The binder covers a patch of exposed β-strands and neighboring loops on a META domain-containing protein from Paracoccus, a surface where small and nonpolar side chains lie among charged ones. The starting design is a helical minibinder of 70 residues. All structures and outcomes here are computed predictions, and no binding was measured.

Target sequence: MTSWPKLIPLLLMSACSTPELPEAQRINGVDWILVEMDGLPWGADVSLRIDGDRLTGVGPCNAYAAAQAATPPGFAARGIEPTDLPCADSERRRAEAEYIDRLGRVEAMRRDGSRLVLTGPGTEMIFAKREARGDEVF

Starting binder: QSELERLLSRVMTPEEIEDFRRAYRKFKAKGLVKISEERAMELAAERIRVGKDPRHAAADVMRAVPPEEQ

The two are predicted to dock like this:
Amino acid sequence: MTSWPKLIPLLLMSACSTPELPEAQRINGVDWILVEMDGLPWGADVSLRIDGDRLTGVGPCNAYAAAQAATPPGFAARGIEPTDLPCADSERRRAEAEYIDRLGRVEAMRRDGSRLVLTGPGTEMIFAKREARGDEVF
Amino acid sequence: QSELERLLSRVMTPEEIEDFRRAYRKFKAKGLVKISEERAMELAAERIRVGKDPRHAAADVMRAVPPEEQ
């Protein structure tokens, strides 16, 4: 019995955006950790999780949430709302503000091997998966 | 004060509780939280009680879904 997948790639090129793919291609539900900004290493504590139409994560000072207003491979963070936790460290506040500003510029996303790549005008962010740890298993 | 507020006062200061409520209402108004305020406060208090970073406790609240959506 001929499998359905051999016919779907041809139709998908003509009919719709890229669908959700096997686990190796999965973007949703992953705890993504920011590791590069515009080709330079990123040292501040930033994470992102994408769950369909919802974005959540932490920056160096706050948690944040936003609507994901685009369909993959599009990306559009709308209404980004950070919390307002106490944060005396000016370096963390500056890094968080830069990340939030850049996140608002992103227009596309793709998975590149084990990495998530977000791109937009003047912006490229590369995320790696957070390694599972016993104290963070949930 | 309610039973929930008594439980919260054991793990959060009054200022922290008020800050949480203010943030929750802002996020709820924007559609960024799906669970009720009561459930959100219970979840946050549980995370803080076990020593979780406040940023990650807040993120857990933002990600939580009502039981009927699970």
């Amino acid at each position: 019995m001929t499998s359905w997948p051999k016919l779907i790639p041809l139709l998908l090129m003509s009919a719709c955006s890229t669908p959700e793919l096997p686990e190796a291609q999965r973007i949703n539900g992953v705890d993504w950790i920011l590791v590069e900004m515009d080709g330079l290493p990123w040292g501040a504590d930033v994470s992102l999780r994408i769950d369909g139409d919802r974005l959540t994560g932490v920056g160096p000072c706050n948690a944040y949430a936003a609507a994901q207003a685009a369909t993959p491979p599009g990306f559009a963070a709308r209404g980004i709302e950070p919390t307002d936790l106490p944060c005396a460290d000016s370096e963390r506040r500056r890094a968080e503000a830069e990340y939030i500003d850049r996140l608002g510029r992103v227009e596309a996303m793709r998975r590149d091997g084990s990495r998530l790549v977000l791109t937009g005008p003047g912006t490229e962010m590369i995320f790696a998966k957070r390694e599972a740890r016993g104290d963070e298993v949930f | 004060q309610s039973e929930l507020e008594r439980l919260l006062s054991r793990v959060m200061t009054p200022e922290e509780i008020e800050d949480f409520r203010r943030a929750y209402r802002k996020f709820k108004a924007k559609g960024l939280v799906k669970i009720s305020e009561e459930r959100a406060m219970e979840l946050a208090a549980e995370r803080i009680r076990v020593g979780k970073d406040p940023r990650h406790a807040a993120a857990d609240v933002m990600r939580a879904v009502p039981p009927e959506e699970q």

Each mutant is built on the current lead, initially the starting design, and compared with it. Target residues are labeled as such; all others belong to the binder.

K30Y/R63K is expected to reduce affinity sharply. In the lead, K30 on helix 2 forms a salt bridge with target E81, and R63 on helix 4 hydrogen-bonds to target T56. The mutant docks differently and loses both, with Y30 lying against target A63, Y64 and A65 and K63 moving to target D45 and V58.

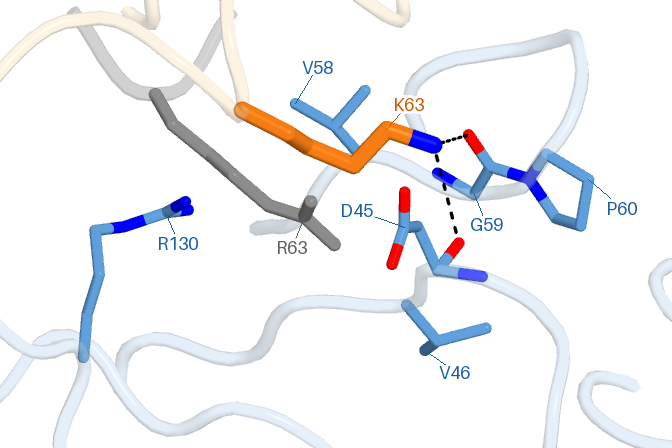
R63K (old side chain gray, new orange, target residues blue) near target D45, V58 and G59, with the old binder superimposed on the new pose. Throughout, dashed lines are the polar contacts of just the one model drawn; the description keeps to bonds found in a majority of the models.

For K26H/K30L/R55D/M62Y, the predicted effect is strongly negative, and no reliable complex emerges. The swaps remove the lysines that pair with target E81 and alter M62, which rests on target A63 to A65. They also put an acid where R55 on helix 4 bridges to target D45, probably turning attraction into repulsion.

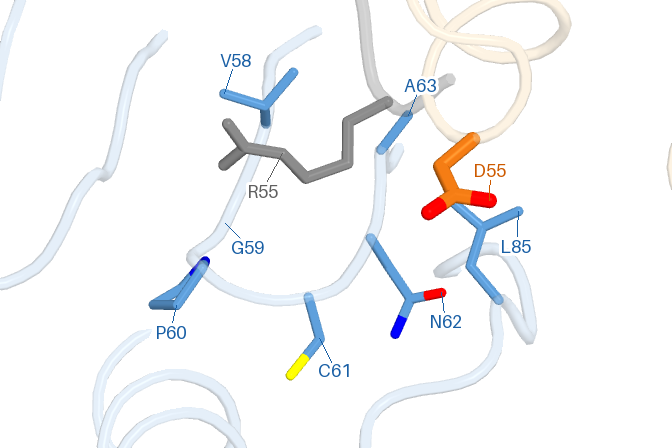
R55D with target V58, C61, N62 and L85, overlaid on the lead's pose.

F27V/K30R/R55E/R63L also has a large negative predicted effect. The binder shifts, and E55 pairs with target R92 instead of D45. On helix 2, F27 had covered target A65, E81, P82 and T83, whereas the smaller valine reaches only T83. R30 keeps the bridge to target E81, while L63 moves away from target T56.

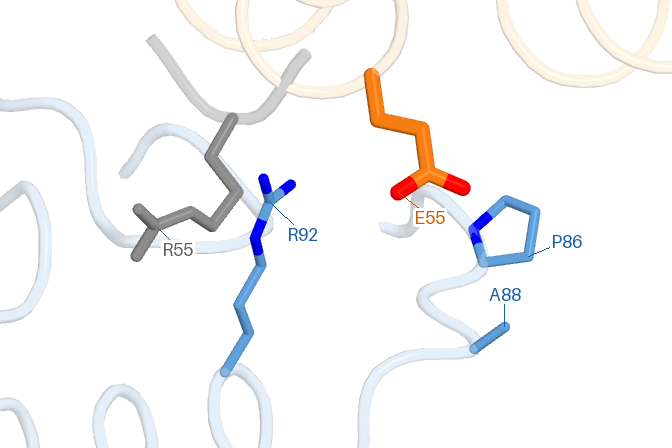
R55E with target P86, A88 and R92, the old binder superimposed on the new pose.

F27N/R55N is expected to reduce affinity greatly. The model cannot place this mutant with confidence. Asparagine offers neither the broad ring of F27 nor the charge and reach of R55, which extends along target V58, C61 and N62 and hydrogen-bonds to the target G59 backbone.

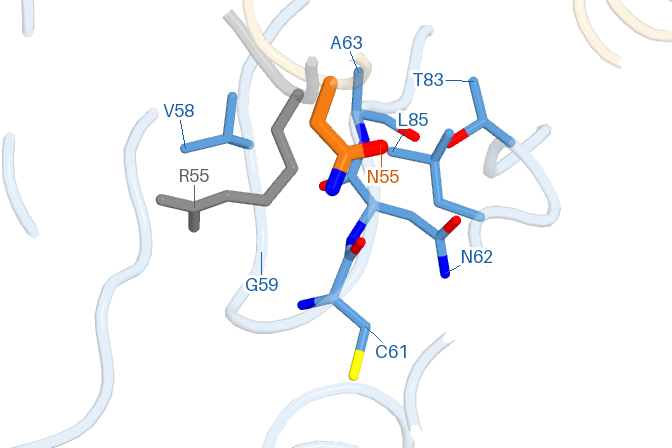
R55N with target V58, G59, C61 and N62, overlaid on the lead's pose.

With F27R/R47F, the predicted effect is again strongly negative, and docking is uncertain. R47 on helix 3 has no persistent target contact, so losing the packing of the F27 ring is the more direct explanation, although F47 could disturb the binder itself.

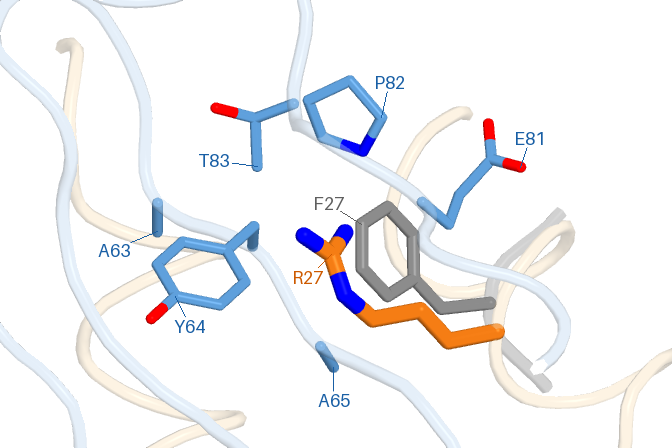
F27R with target A65, E81, P82 and T83, overlaid on the lead's pose.

A large reduction in affinity is expected for K26E/F27W/M62S/R63Y, which yields no dependable pose. E26 would face target E81 with a like charge, and serine gives up much of the packing surface of M62. Whether the bulkier W27 or Y63 could fit alone remains unresolved.

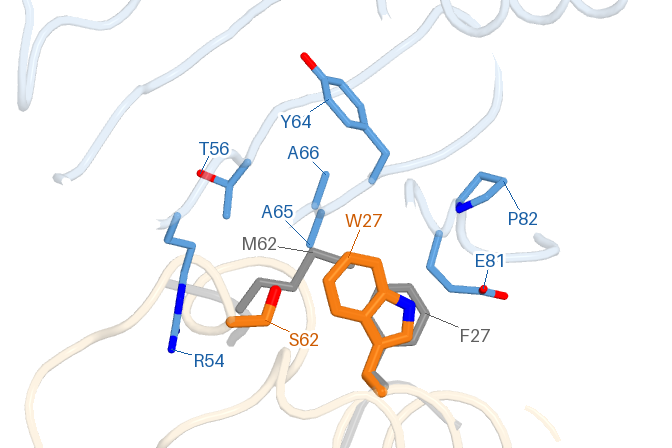
F27W and M62S with target Y64, A65, E81 and P82, overlaid on the lead's pose.

A59L/R63Q is expected to enhance affinity and becomes the current lead. Both swaps lie on helix 4. Where A59 only grazed the surface, leucine settles against target T56, G57 and V58. Q63 keeps the hydrogen bond to target T56 without holding a positive charge beside target R49. Added packing and reduced repulsion may both contribute.

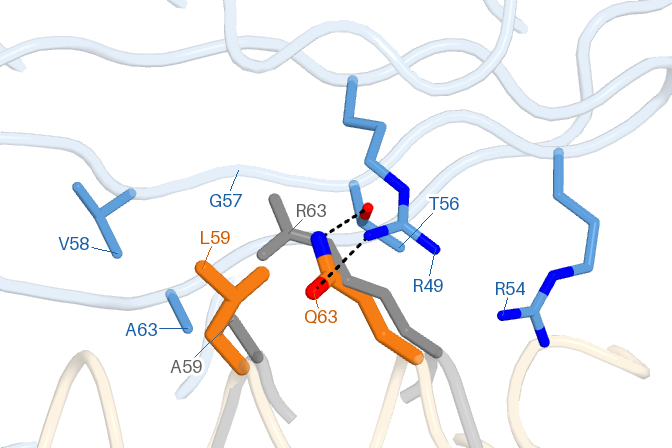
R63Q and A59L with target R49, T56, G57 and V58.

The predicted effect of K34R/L59E is strongly negative. The binder adopts another pose, in which loop residue 34 no longer touches target R54 and E59 retains only target V58. A carboxylate is probably a poor match for the strand surface that leucine covered.

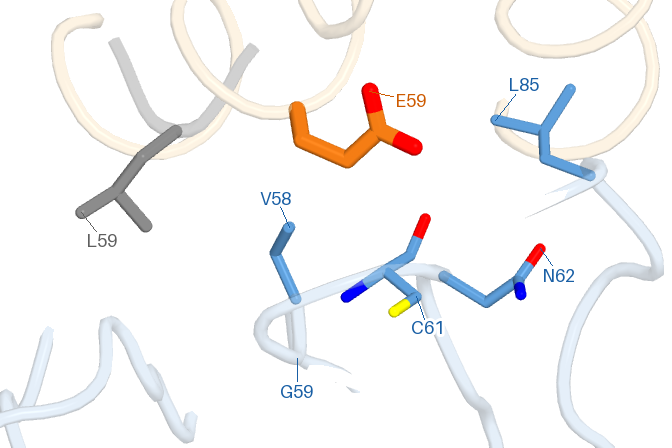
L59E with target V58, G59 and C61, the old binder superimposed on the new pose.

K30R/Q63R is expected to reduce affinity. R30 preserves the salt bridge to target E81, but R63 brings positive charge back beside target R49, and L59 loses contact with target V58. The renewed repulsion is a plausible cause, though the swaps are not separated.

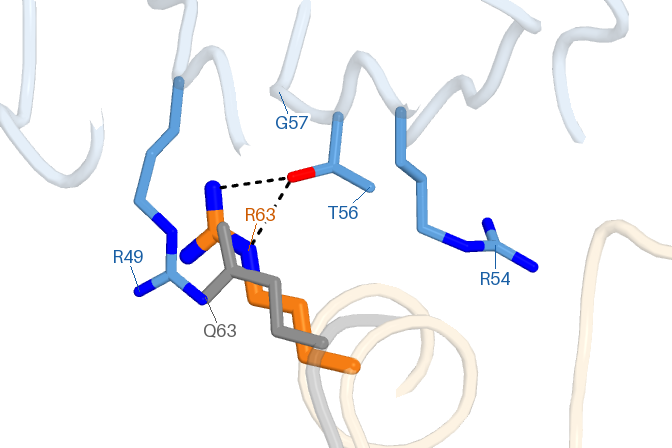
Q63R with target R49, R54, T56 and G57.

For L32V/V33A/M62R/Q63K, the predicted effect is large and negative, with no convincing pose. Valine shortens the loop side chain that lay on target A65 and A66, while position 33 had no lasting contact. R62 and K63 add positive charge near target R54 and R49, which may repel them.

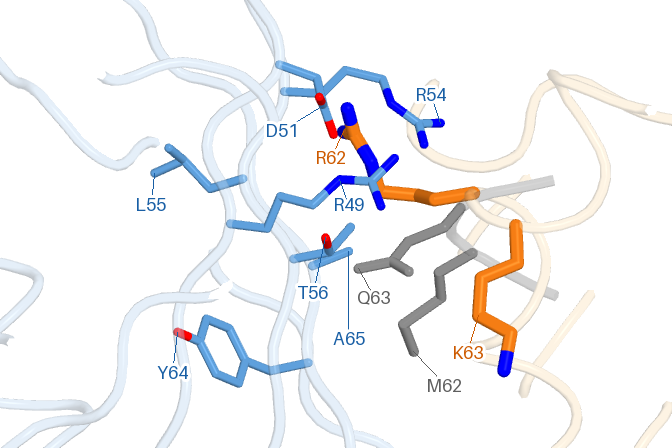
Q63K and M62R with target R49, R54, T56 and Y64, overlaid on the lead's pose.

R55T/Q63S is expected to reduce affinity substantially. Its position on the target is unresolved. Threonine cannot reproduce the salt bridge from R55 to target D45, and serine may be too short to hydrogen-bond to target T56 as Q63 does.

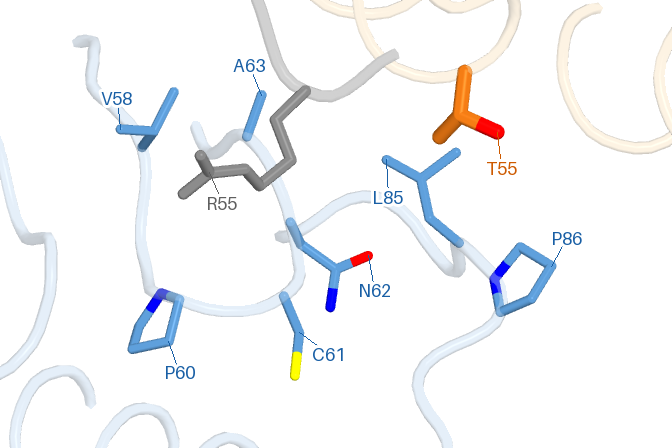
R55T with target V58, P60, C61 and N62, overlaid on the lead's pose.

L32W/I48L/P54R/Q63E leaves predicted affinity about the same, and the lead stands. W32 extends the loop's packing to target A67, and the binder's new R54 hydrogen-bonds to the target P86 backbone. L48 stays off the interface. E63 loses the hydrogen bond to target T56 and forms no salt bridge with target R49, so gains and losses may cancel.

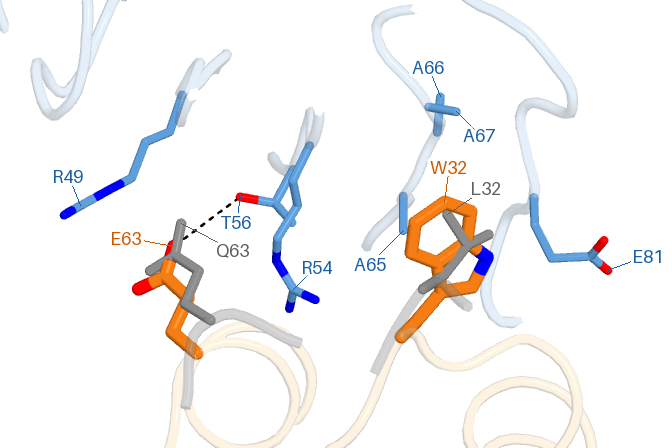
L32W and Q63E with target R49, T56, A65, A66 and A67.

The predicted effect of K34E/P54R/L59V/M62I is roughly neutral, so it is not carried forward. E34 leaves target R54 rather than pairing with it, and the binder's R54 only brushes target L85 and P86. V59 still covers target G57 and V58, while I62 trades target A63 and Y64 for T56. Both positions seem to tolerate another aliphatic side chain.

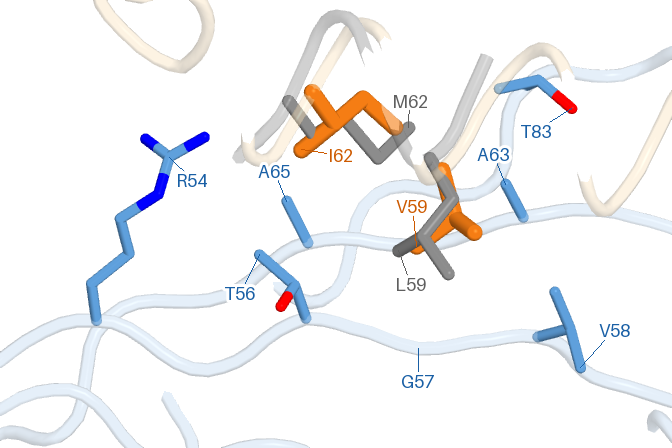
M62I and L59V with target T56, G57, V58 and A63.

K26Y/V33E has a strongly negative predicted effect and gives no credible docking. Tyrosine cannot maintain the salt bridge from K26 to target E81. V33 makes no sustained target contact, but an acid there might unsettle the binder's loop.

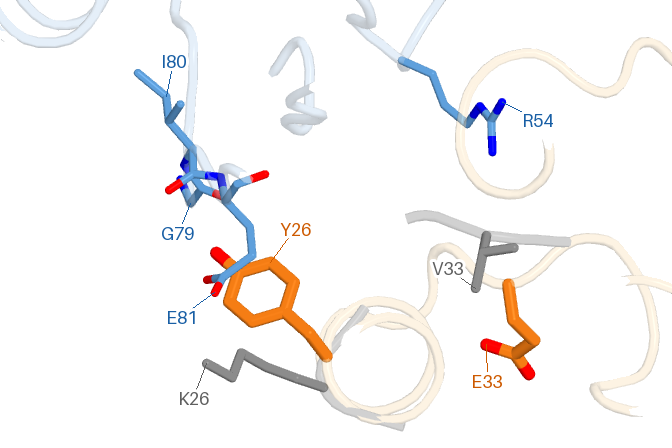
K26Y and V33E with target R54, G79 and E81, overlaid on the lead's pose.

For L7A/D19A/L32F/P54L, the predicted effect is positive, and this mutant becomes the current lead. F32 keeps the packing on target A65 and A66 and the backbone hydrogen bond to target R54, while L54 takes over proline's contact with target L85. A7 is away from the interface, and A19 skims target L85 and P86. A23 gains target T83 as R55 loses target L85. Larger nonpolar side chains may help, but these contacts do not clearly explain the gain.

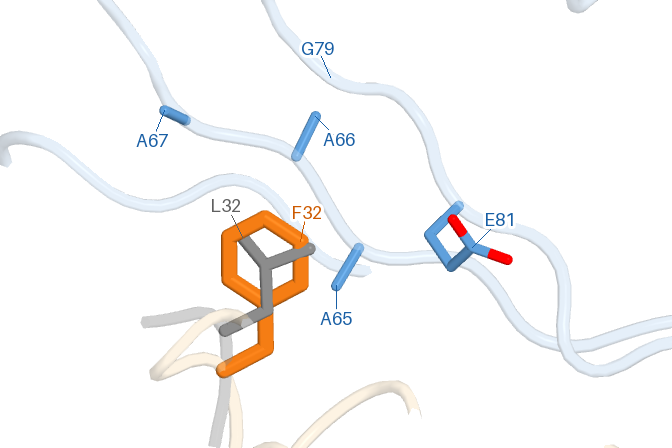
L32F with target A65, A66, A67 and E81.

F27E/F32L is expected to reduce affinity markedly. E27 gives up the ring's packing on target E81, P82 and T83 and sets a like charge beside target E81. Because earlier leads carried L32, the glutamate is the likelier main cause.

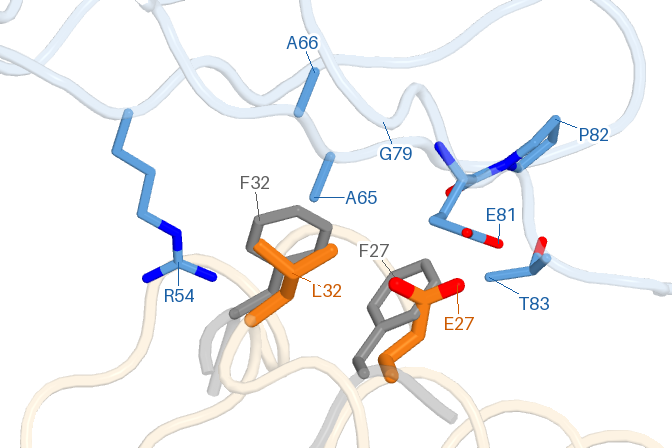
F32L and F27E with target A65, A66, E81, P82 and T83.

The predicted effect of F27R/K30R/H56D/Q63E is negative. Both arginines bridge to target E81, but K26 loses its own bridge and the F27 packing disappears. D56 scarcely reaches target V58, on which histidine rested, and E63 no longer hydrogen-bonds to target T56. The new charge pairing apparently does not make up for these losses.

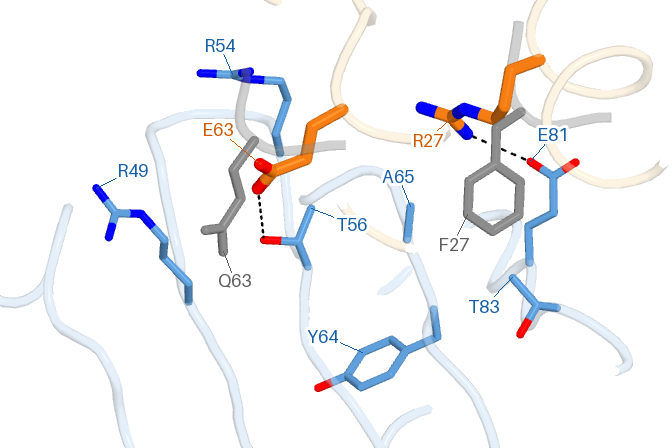
F27R and Q63E with target R49, T56, E81 and T83.

K30T/L59N is expected to reduce affinity by a large margin. Threonine loses the salt bridge to target E81, and F27 slips off target P82. N59 gains a hydrogen bond to the target G57 backbone but leaves target T56, and its amide probably suits this site less well than a nonpolar group.

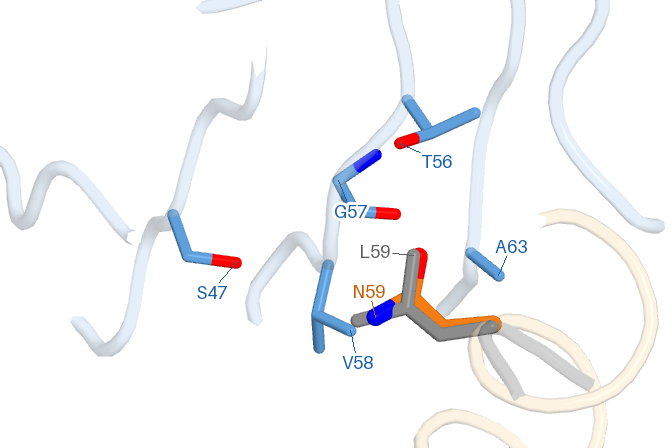
L59N with target T56, G57, V58 and A63.

For F32M/A58E, the predicted effect is negative. M32 keeps target A66 but loses A65. On helix 4, where A58 hardly met the target, glutamate hydrogen-bonds to target T83 and lies against target L85. Lost ring packing or partial burial of the acid could outweigh these additions.

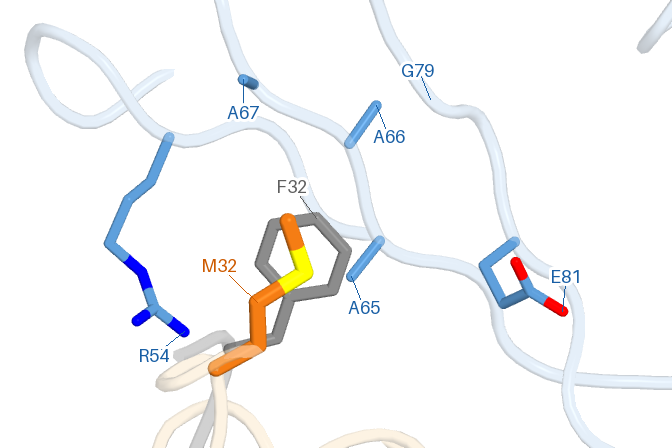
F32M with target R54, A65, A66 and A67.

The best design overall carries L7A/D19A/L32F/P54L/A59L/R63Q. Its interface is modeled with confidence, and it is expected to bind more tightly than the starting design.

Final binder: QSELERALSRVMTPEEIEAFRRAYRKFKAKGFVKISEERAMELAAERIRVGKDLRHAALDVMQAVPPEEQ

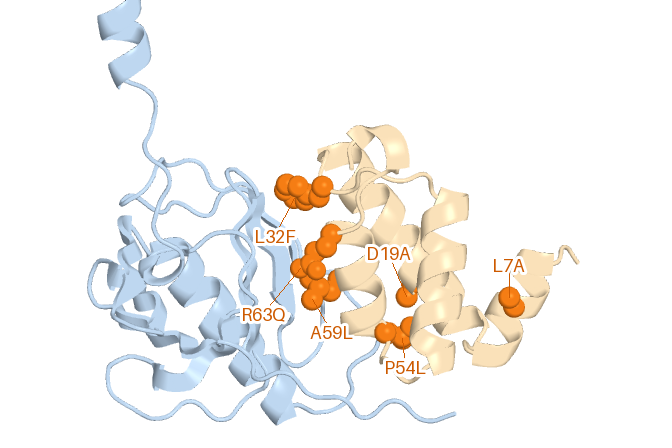
The final complex, with the target pale blue, the binder pale orange and side chains that differ from the start as orange spheres.

Every mutant combines swaps, so preferences at single positions are inferences. On helix 2, the predictions favor phenylalanine at 27 over target E81, P82 and T83, with lysines at 26 and 30 pairing with target E81. In the following loop, they favor a large hydrophobic residue at 32 on target A65 and A66.

On helix 4, they favor R55 reaching target D45 and the target G59 backbone, an aliphatic residue at 59 over target G57 and V58, and methionine or isoleucine at 62. Neutral glutamine suits 63, where it hydrogen-bonds to target T56, while 54 is more permissive. The predictions argue against replacing F27 or R55, placing acids beside target E81 or D45, putting polar residues at 59, and bringing positive charge close to target R49.